# Antibody variants against a tetracyclin repressor-like protein

The target is a tetracyclin repressor-like C-terminal domain-containing protein from the Telluria group.

Target sequence, possibly a single domain: MNPDKLMIPLTQVLTRHREQILPMLGGKANGNARALLGNDAAMRTLATYSYALLPGLVRLTLKEPVFVDFVMTHRDQILERLLVQ

Starting antibody Fv, numbered sequentially along each chain: VH: DVQLQESGPSLVKPSQTLSLTCSVTGDSISDGYWSWIRKFPGNRLEYMGYVDYSGSTSYNPSLKSRISITRDTSKNQYYLDLNSVTTEDTATYYCANLFRLYWGQGTLVTVSA VL: DIVLTQSPATLSVTPGNSVSLSCRASQSVFGFLHWYQQKSHESPRLLIKAASILASGIPSRFSGSGSGTDFTLSINSVETEDFGMYFCQQLSDGILTFGGGTKLEIK

Modelled complex:
């Protein structure tokens, strides 16, 4: 599966769960999001936690390594979408 | 519903290997991170390590020389081996997935001569 | 190595009063902190996930706050069923650690 074709659908799913994801960033209004973006280990933890939020039908076809790599590759865009709302 | 069930001996002699099995139903261990945790008699919890979806492991550094976590995806089971145990390894052992927030019921293992 | 320090070690309270339990991390864990309750002979029960999200089925008298290094679990109007051990646990990258625990007991 081409990871770049997943950007819009996965971003929409992650945005749907932003109330569960944003607290892990330490809140929308502080600099924790920028510190998180610079920390590969913390971003992988966020990605792994977020994978567990995906619907079970999605997880049958989208394996965790592919999803985690997608989040790591597109971290700036994903976090920007989560923070704008 | 996802269930994790620990099994293995409740008594192990010092210097032997403690071996436990976690049987998982309702989710596949070919995906995710599958952990062992233990609780000592003083109620302290210790993260021991995990095996992940690729078979790669990560261990608590304090246990690194003695611990092995393995899996068998065909049985949907993963395992703990803790070598060279002492009475200080007496604890309740839990299997868990700490990202999906599943815990087993725990099994008490006593290390005694 | 991230160390979680919980205080106090033991907290005695009369039912009906409110309490706060502290968890301090040796370095930032962002919001990757969970709170568990554990009663004797039971598996840990998730109370609060991601510092502030109340877990399913947990009474609203429980709440969590904090980020980075300082986290608080609050219990408004403690009930007799709330006595037991409370642990914080961090999820920051490959280093999964638990705090030493706070024992909540009847005064």
């Amino acid at each position: 599966m081409n990871p770049d074709k997943l950007m819009i659908p996965l971003t929409q799913v992650l945005t749907r769960h932003r109330e569960q994801i944003l607290p892990m960033l330490g809140g929308k209004a502080n600099g924790n999001a920028r510190a998180l973006l610079g920390n590969d280990a913390a971003m992988r933890t966020l990605a792994t936690y977020s994978y567990a939020l995906l619907p079970g039908l999605v997880r049958l076809t989208l394996k965790e390594p592919v999803f985690v790599d997608f989040v790591m590759t597109h971290r700036d865009q994903i976090l920007e979408r989560l923070l704008v709302q | 519903d996802v269930q994790l069930q620990e099994s293995g001996p409740s008594l192990v002699k010092p210097s032997q290997t403690l071996s436990l099995t976690c049987s998982v139903t309702g989710d596949s261990i070919s995906d995710g991170y599958w952990s062992w945790i233990r609780k000592f008699p003083g109620n302290r919890l210790e993260y021991m390590g995990y095996v992940d979806y690729s078979g790669s492991t990560s261990y608590n550094p304090s246990l690194k020389s003695r611990i092995s976590i393995t899996r068998d995806t065909s049985k949907n089971q993963y395992y703990l081996d803790l070598n060279s145990v002492t009475t200080e390894d007496t604890a309740t052992y839990y299997c868990a997935n700490l990202f999906r927030l599943y815990w087993g019921q725990g099994t008490l293992v006593t290390v005694s001569a | 190595d991230i160390v979680l320090t919980q205080s106090p070690a033991t907290l005695s309270v009369t039912p009906g009063n409110s309490v706060s339990l502290s968890c301090r991390a040796s370095q930032s864990v962002f919001g990757f902190l969970h709170w568990y309750q554990q009663k004797s002979h039971e598996s840990p029960r998730l109370l609060i996930k991601a510092a502030s999200i109340l877990a399913s089925g947990i009474p609203s008298r429980f709440s969590g706050s904090g980020s980075g290094t300082d986290f608080t679990l609050s219990i408004n109007s403690v009930e007799t069923e709330d006595f037991g051990m409370y642990f914080c646990q961090q999820l920051s990258d490959g280093i999964l650690t638990f705090g030493g625990g706070t024992k909540l007991e009847i005064k």

All structures and binding changes here are computed predictions, not measurements.

## 1. Do light Gly31Asn and light Ile53Lys hurt binding?

Yes, predicted binding falls far below the starting design's. Originally, light Gly31 in CDR-L1 forms a backbone-to-backbone hydrogen bond with target Met24, and light Ile53 in CDR-L2 rests against target Gln20 and Pro23. The variant cannot be placed reliably on the target. Crowding or the added charge could be responsible, so the pair is dropped with neither singled out.

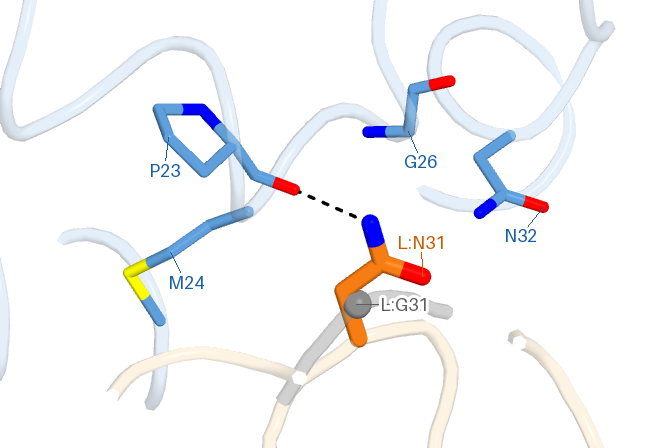
Light Gly31Asn near target Pro23, Met24, Gly26 and Asn32, with the old side chain gray, the new one orange and the target's residues blue. Here and below, any dashes link polar atoms that lie close in one sampled model; the text counts only contacts that most of the models share.

## 2. If the starting design acquires light Gly31Ser, which way does binding move?

Sharply downward, most likely. Even this small side chain, added alone, leaves the pose uncertain. The backbone bond to target Met24 probably depends on a close approach or a loop shape that glycine permits best. Glycine stays.

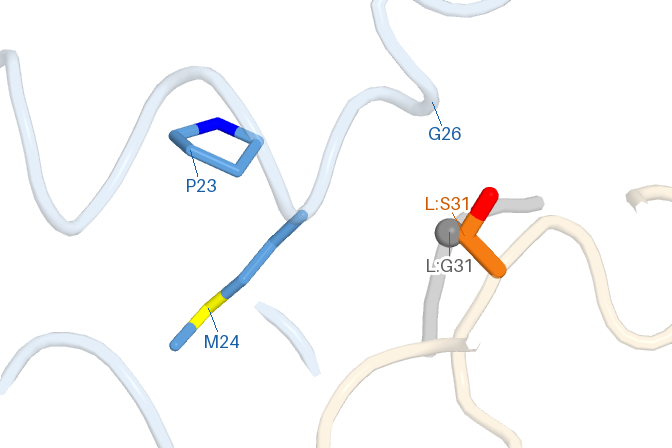
Light Gly31Ser beside target Pro23, Met24 and Gly26.

## 3. Does light Leu91Tyr cost us anything in binding?

Yes, a great deal of predicted binding is lost. Light Leu91 in CDR-L3 lies against target Thr45 and hydrogen-bonds to it through its own backbone. Tyrosine yields no dependable pose, perhaps because its rigid ring cannot fit where leucine does. Leucine is kept.

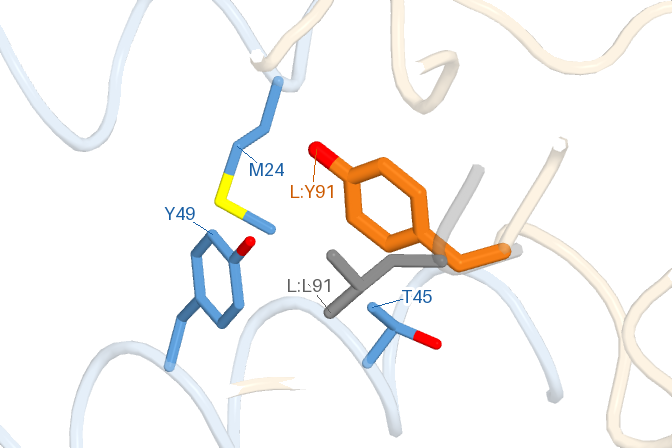
Light Leu91Tyr near target Met24, Thr45 and Tyr49.

## 4. Is pairing heavy Tyr33Asn with light Gly31Tyr harmful or helpful?

Very harmful, the prediction suggests. The pair removes a CDR-H1 ring that covers target Thr48 and adds a ring where light Gly31 meets target Met24. No convincing complex emerges, and both are discarded. Given the serine result, losing the glycine may be explanation enough.

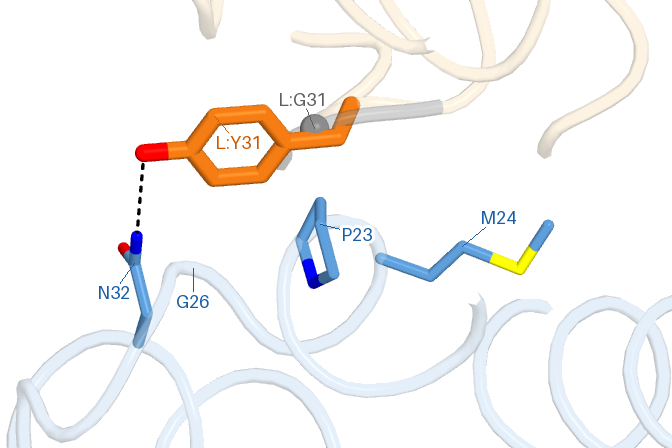
Light Gly31Tyr near target Pro23, Met24, Gly26 and Asn32.

## 5. Compared with the starting design, do heavy Phe99Trp and light Phe32Tyr improve binding?

No, predicted binding declines steeply, and neither is kept. Heavy Phe99 in CDR-H3 touches target Thr48, while light Phe32 in CDR-L1 nestles among target Met24, Leu36, Ala42, Thr45 and Leu46. The variant's pose is unresolved. That largely nonpolar pocket may reject a hydroxyl, or the tryptophan may be too bulky.

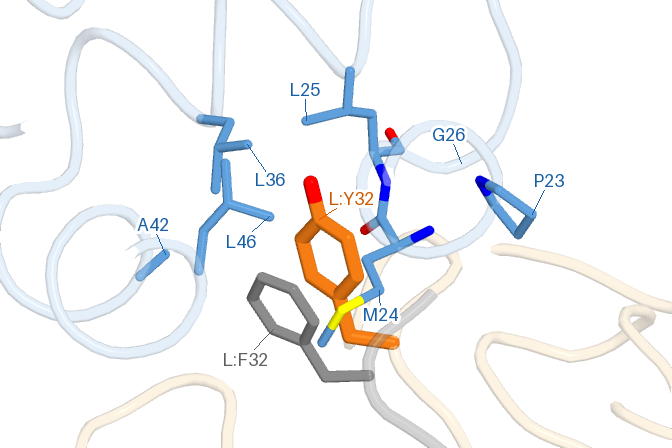
Light Phe32Tyr, laid onto the earlier design's pose, among target Met24, Leu36, Ala42 and Leu46.

## 6. Would the light Gly94Tyr variant bind better or worse than the starting design?

Better, by prediction. Light Gly94 in CDR-L3 makes no lasting contact with the target. Tyrosine lies against target Arg44 and hydrogen-bonds to both that residue's backbone and target Thr48. A ring bearing a hydroxyl seems well suited to this partly polar helix surface. This variant becomes the best design so far.

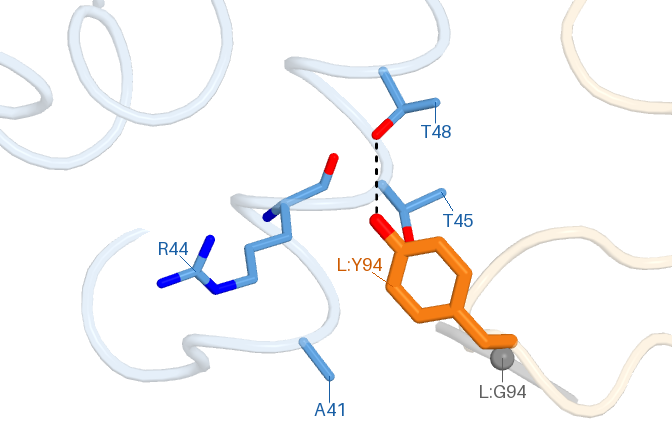
Light Gly94Tyr with target Ala41, Arg44, Thr45 and Thr48.

## 7. Does light Phe32Trp hurt binding?

Yes, predicted binding is weaker than for the best design so far. Tryptophan keeps phenylalanine's pocket contacts and also reaches target Tyr49. Elsewhere, gains include a salt bridge from heavy Asp27 to target Arg59, while heavy Phe99 loses touch with target Thr45. The added contacts do not explain the decline, though the larger ring may strain the fit. Phenylalanine stays.

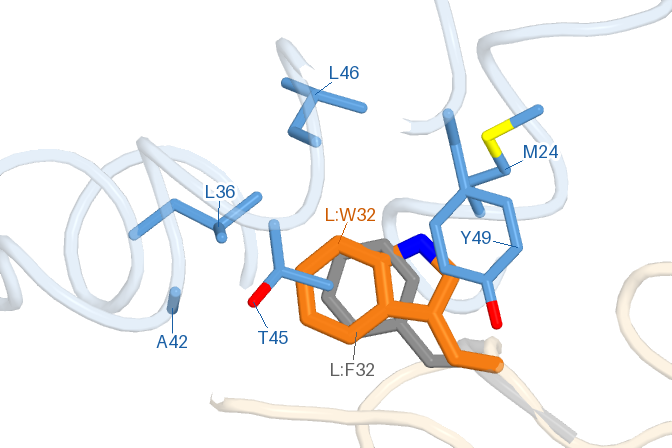
Light Phe32Trp among target Met24, Leu36, Ala42, Thr45, Leu46 and Tyr49.

## 8. If the best design so far acquires heavy Tyr33Trp and light Ser92Arg, which way does binding move?

Downward, most likely. Heavy Trp33 retains tyrosine's contact with target Thr48 and extends to target Glu64. Light Arg92 in CDR-L3, like the serine before it, only grazes the target. Neighboring light Asp93 gains contacts, but light Phe32 parts from target Ala42. That disturbance of the pocket may outweigh the gains, and the pair is set aside.

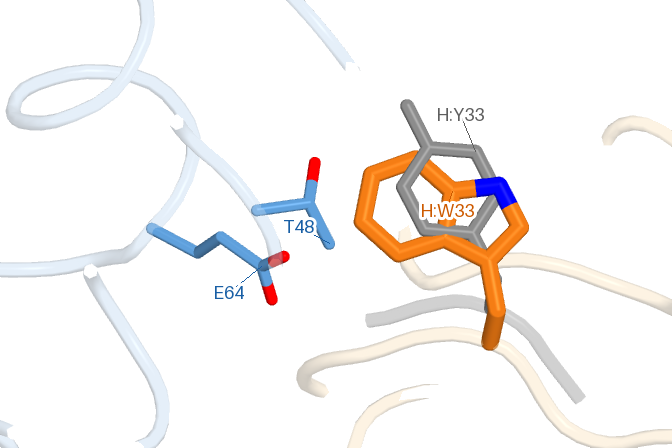
Heavy Tyr33Trp with target Thr48 and Glu64.

## 9. Do light Ser92Glu and light Tyr94Ala cost us anything in binding?

Yes, the predicted loss is large, with no trustworthy pose. Light Ser92 only brushes target Ala41, Ala42 and Thr45, which offer glutamate no countercharge. Alanine lacks the ring and hydroxyl with which light Tyr94 engages target Arg44 and Thr48. Either mutation could contribute, and neither is retained.

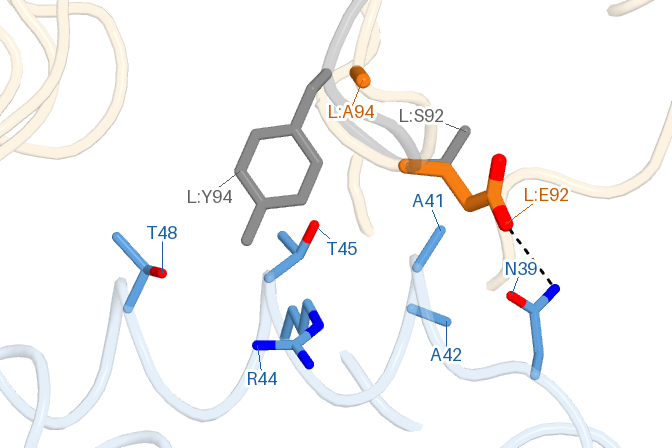
Light Ser92Glu and light Tyr94Ala near target Ala41, Ala42, Arg44, Thr45 and Thr48.

## 10. Is combining heavy Tyr53Phe and heavy Phe99Leu harmful or helpful?

Strongly harmful to predicted binding. Heavy Tyr53 in CDR-H2 leans on target Pro65, and heavy Phe99 covers target Thr45 and Thr48. Removing the former's hydroxyl and the latter's ring leaves the placement in doubt. Leucine may match the threonine surface less well, but its effect is not isolated. Both original residues stay.

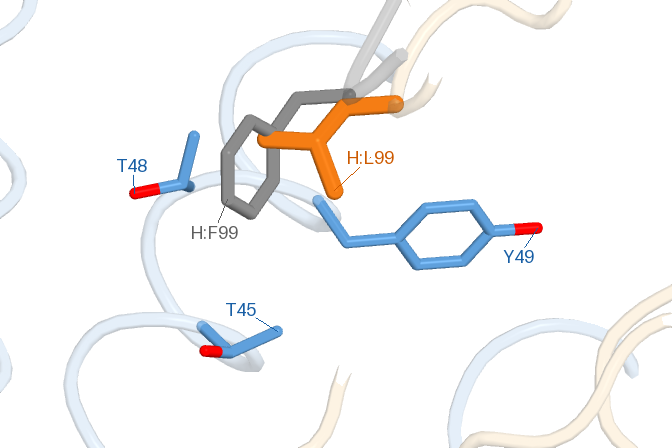
Heavy Phe99Leu near target Thr45, Thr48 and Tyr49.

## 11. Compared with the best design so far, do heavy Phe99Arg and heavy Arg100Glu improve binding?

No, predicted binding declines severely, and no reliable pose remains. Heavy Arg100 in CDR-H3 normally rests on target Tyr51 and forms a salt bridge with target Glu64, which glutamate would be expected to repel. The other mutation puts a charge where heavy Phe99 covers the target's threonines. Both are dropped.

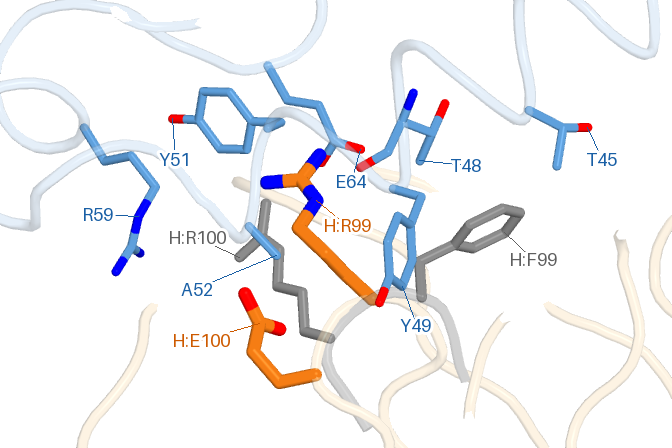
Heavy Phe99Arg and heavy Arg100Glu, laid onto the earlier design's pose, near target Thr45, Thr48, Tyr51, Arg59 and Glu64.

## 12. Would the heavy Arg100His variant bind better or worse than the best design so far?

Much worse, by prediction, and its pose is uncertain. Histidine is shorter than arginine and mostly uncharged at neutral pH, so it probably cannot maintain the salt bridge to target Glu64. Since this mutation comes alone, it points to the arginine itself as important, and arginine stays.

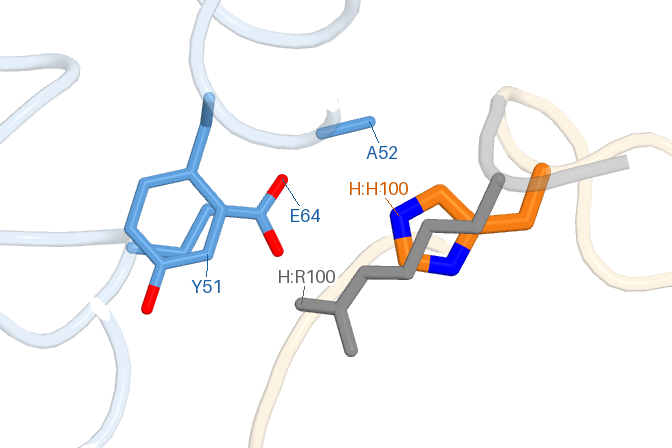
Heavy Arg100His near target Tyr51, Ala52 and Glu64.

## 13. Do heavy Leu101Phe and light Asp93Asn hurt binding?

No, they are predicted to help, and both are carried forward. Heavy Leu101 in CDR-H3 has no persistent target contact, whereas phenylalanine meets target Tyr49. Light position 93 in CDR-L3 loses its charge and still just skims target Thr45. Light Phe32 also reaches target Tyr49, and heavy Asp31 settles against target Tyr51. Extra aromatic packing is a plausible reason, though neither mutation is tested alone.

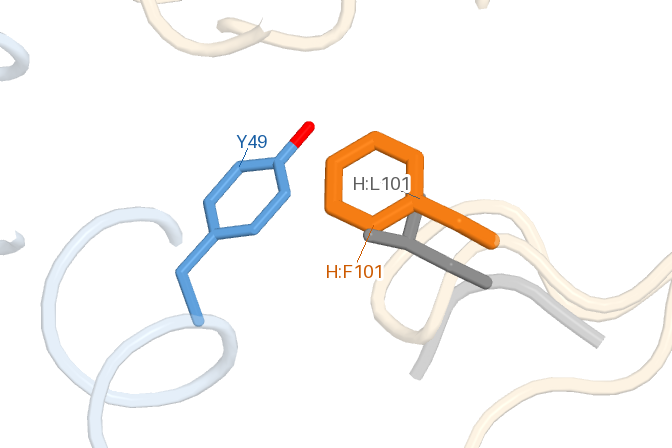
Heavy Leu101Phe with target Tyr49.

## 14. If the best design so far acquires heavy Asp52Asn and light Leu96Ala, which way does binding move?

Upward, most likely, and both are kept. Neither position, in CDR-H2 and CDR-L3 respectively, touches the target steadily before or after, so any effect is presumably indirect.

Heavy Asp27 gains a salt bridge to target Arg59, heavy Tyr53 meets target Glu64, and heavy Arg100 meets target Ala52. Meanwhile, heavy Asp31 loses a hydrogen bond to the backbone of target Glu64, and heavy Phe101 leaves target Tyr49. Removing a charge and trimming a side chain may let the loops settle differently.

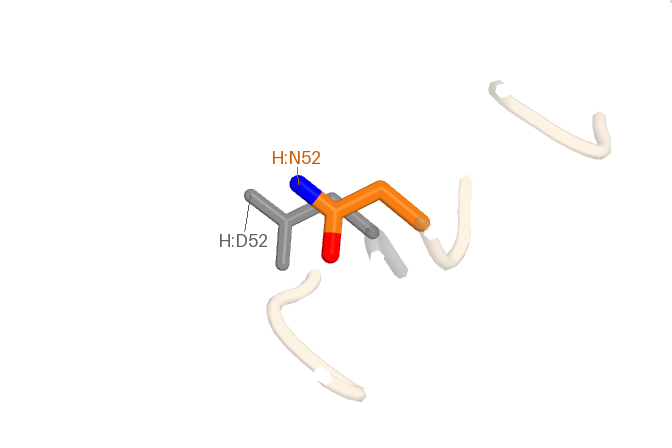
Heavy Asp52Asn, with no target residue close enough to be drawn.

## 15. Do heavy Gly32Glu and light Gly31Ala cost us anything in binding?

Yes, predicted binding drops heavily, and the pair is rejected. Heavy Glu32 in CDR-H1 keeps glycine's backbone hydrogen bond to target Glu64 and adds a salt bridge to target Arg59, but heavy Arg100 loses its bridge to target Glu64. Light Ala31 touches target Met24 without glycine's backbone bond, and light Ala50 leaves target Pro23. These losses could explain the drop, and they echo the earlier results at heavy Arg100 and light Gly31.

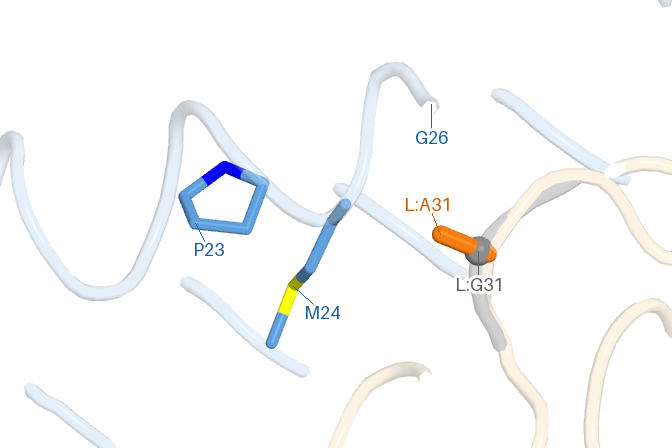
Light Gly31Ala beside target Pro23, Met24 and Gly26.

## What does this target want from a binder?

The best design overall is variant 14, carrying heavy Asp52Asn and Leu101Phe with light Asp93Asn, Gly94Tyr and Leu96Ala. Its interface is modelled confidently, and it is predicted to bind far better than the starting design.

Its sequence: VH: DVQLQESGPSLVKPSQTLSLTCSVTGDSISDGYWSWIRKFPGNRLEYMGYVNYSGSTSYNPSLKSRISITRDTSKNQYYLDLNSVTTEDTATYYCANLFRFYWGQGTLVTVSA VL: DIVLTQSPATLSVTPGNSVSLSCRASQSVFGFLHWYQQKSHESPRLLIKAASILASGIPSRFSGSGSGTDFTLSINSVETEDFGMYFCQQLSNYIATFGGGTKLEIK

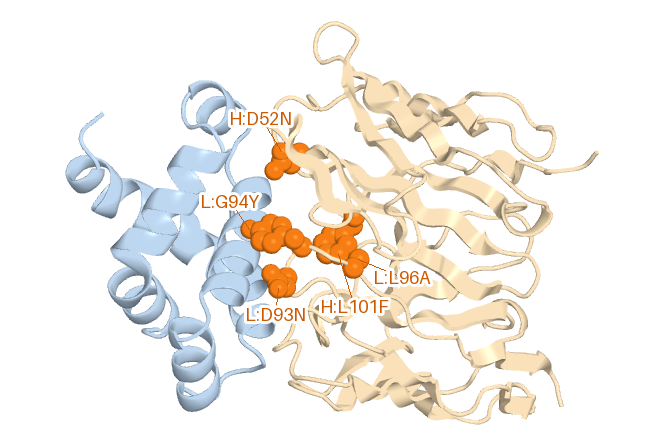
The whole final complex, with the target pale blue, the binder pale orange and side chains that differ from the start as orange spheres.

On the light chain, the predictions favor Gly31 for its backbone bond to target Met24, Phe32 in the nonpolar pocket beside it, and Leu91 against target Tyr49. They also favor Tyr94, which combines packing with hydrogen bonds at target Arg44 and Thr48 and is the only gain traced to a single mutation.

On the heavy chain, they favor Arg100, a long, positive partner for target Glu64. The rings of Tyr33 and Phe99 over target Thr48 also seem worth keeping, although they are only changed alongside other positions. Heavy Asp27 and Asp31 supply negative charge for target Arg59.

The predictions argue against any tested side chain at light 31, larger rings at light 32 and 91, and giving up the arginine at heavy 100. Every improvement comes from positions with little or no previous target contact, so the favored approach is to preserve the established contacts and build around them.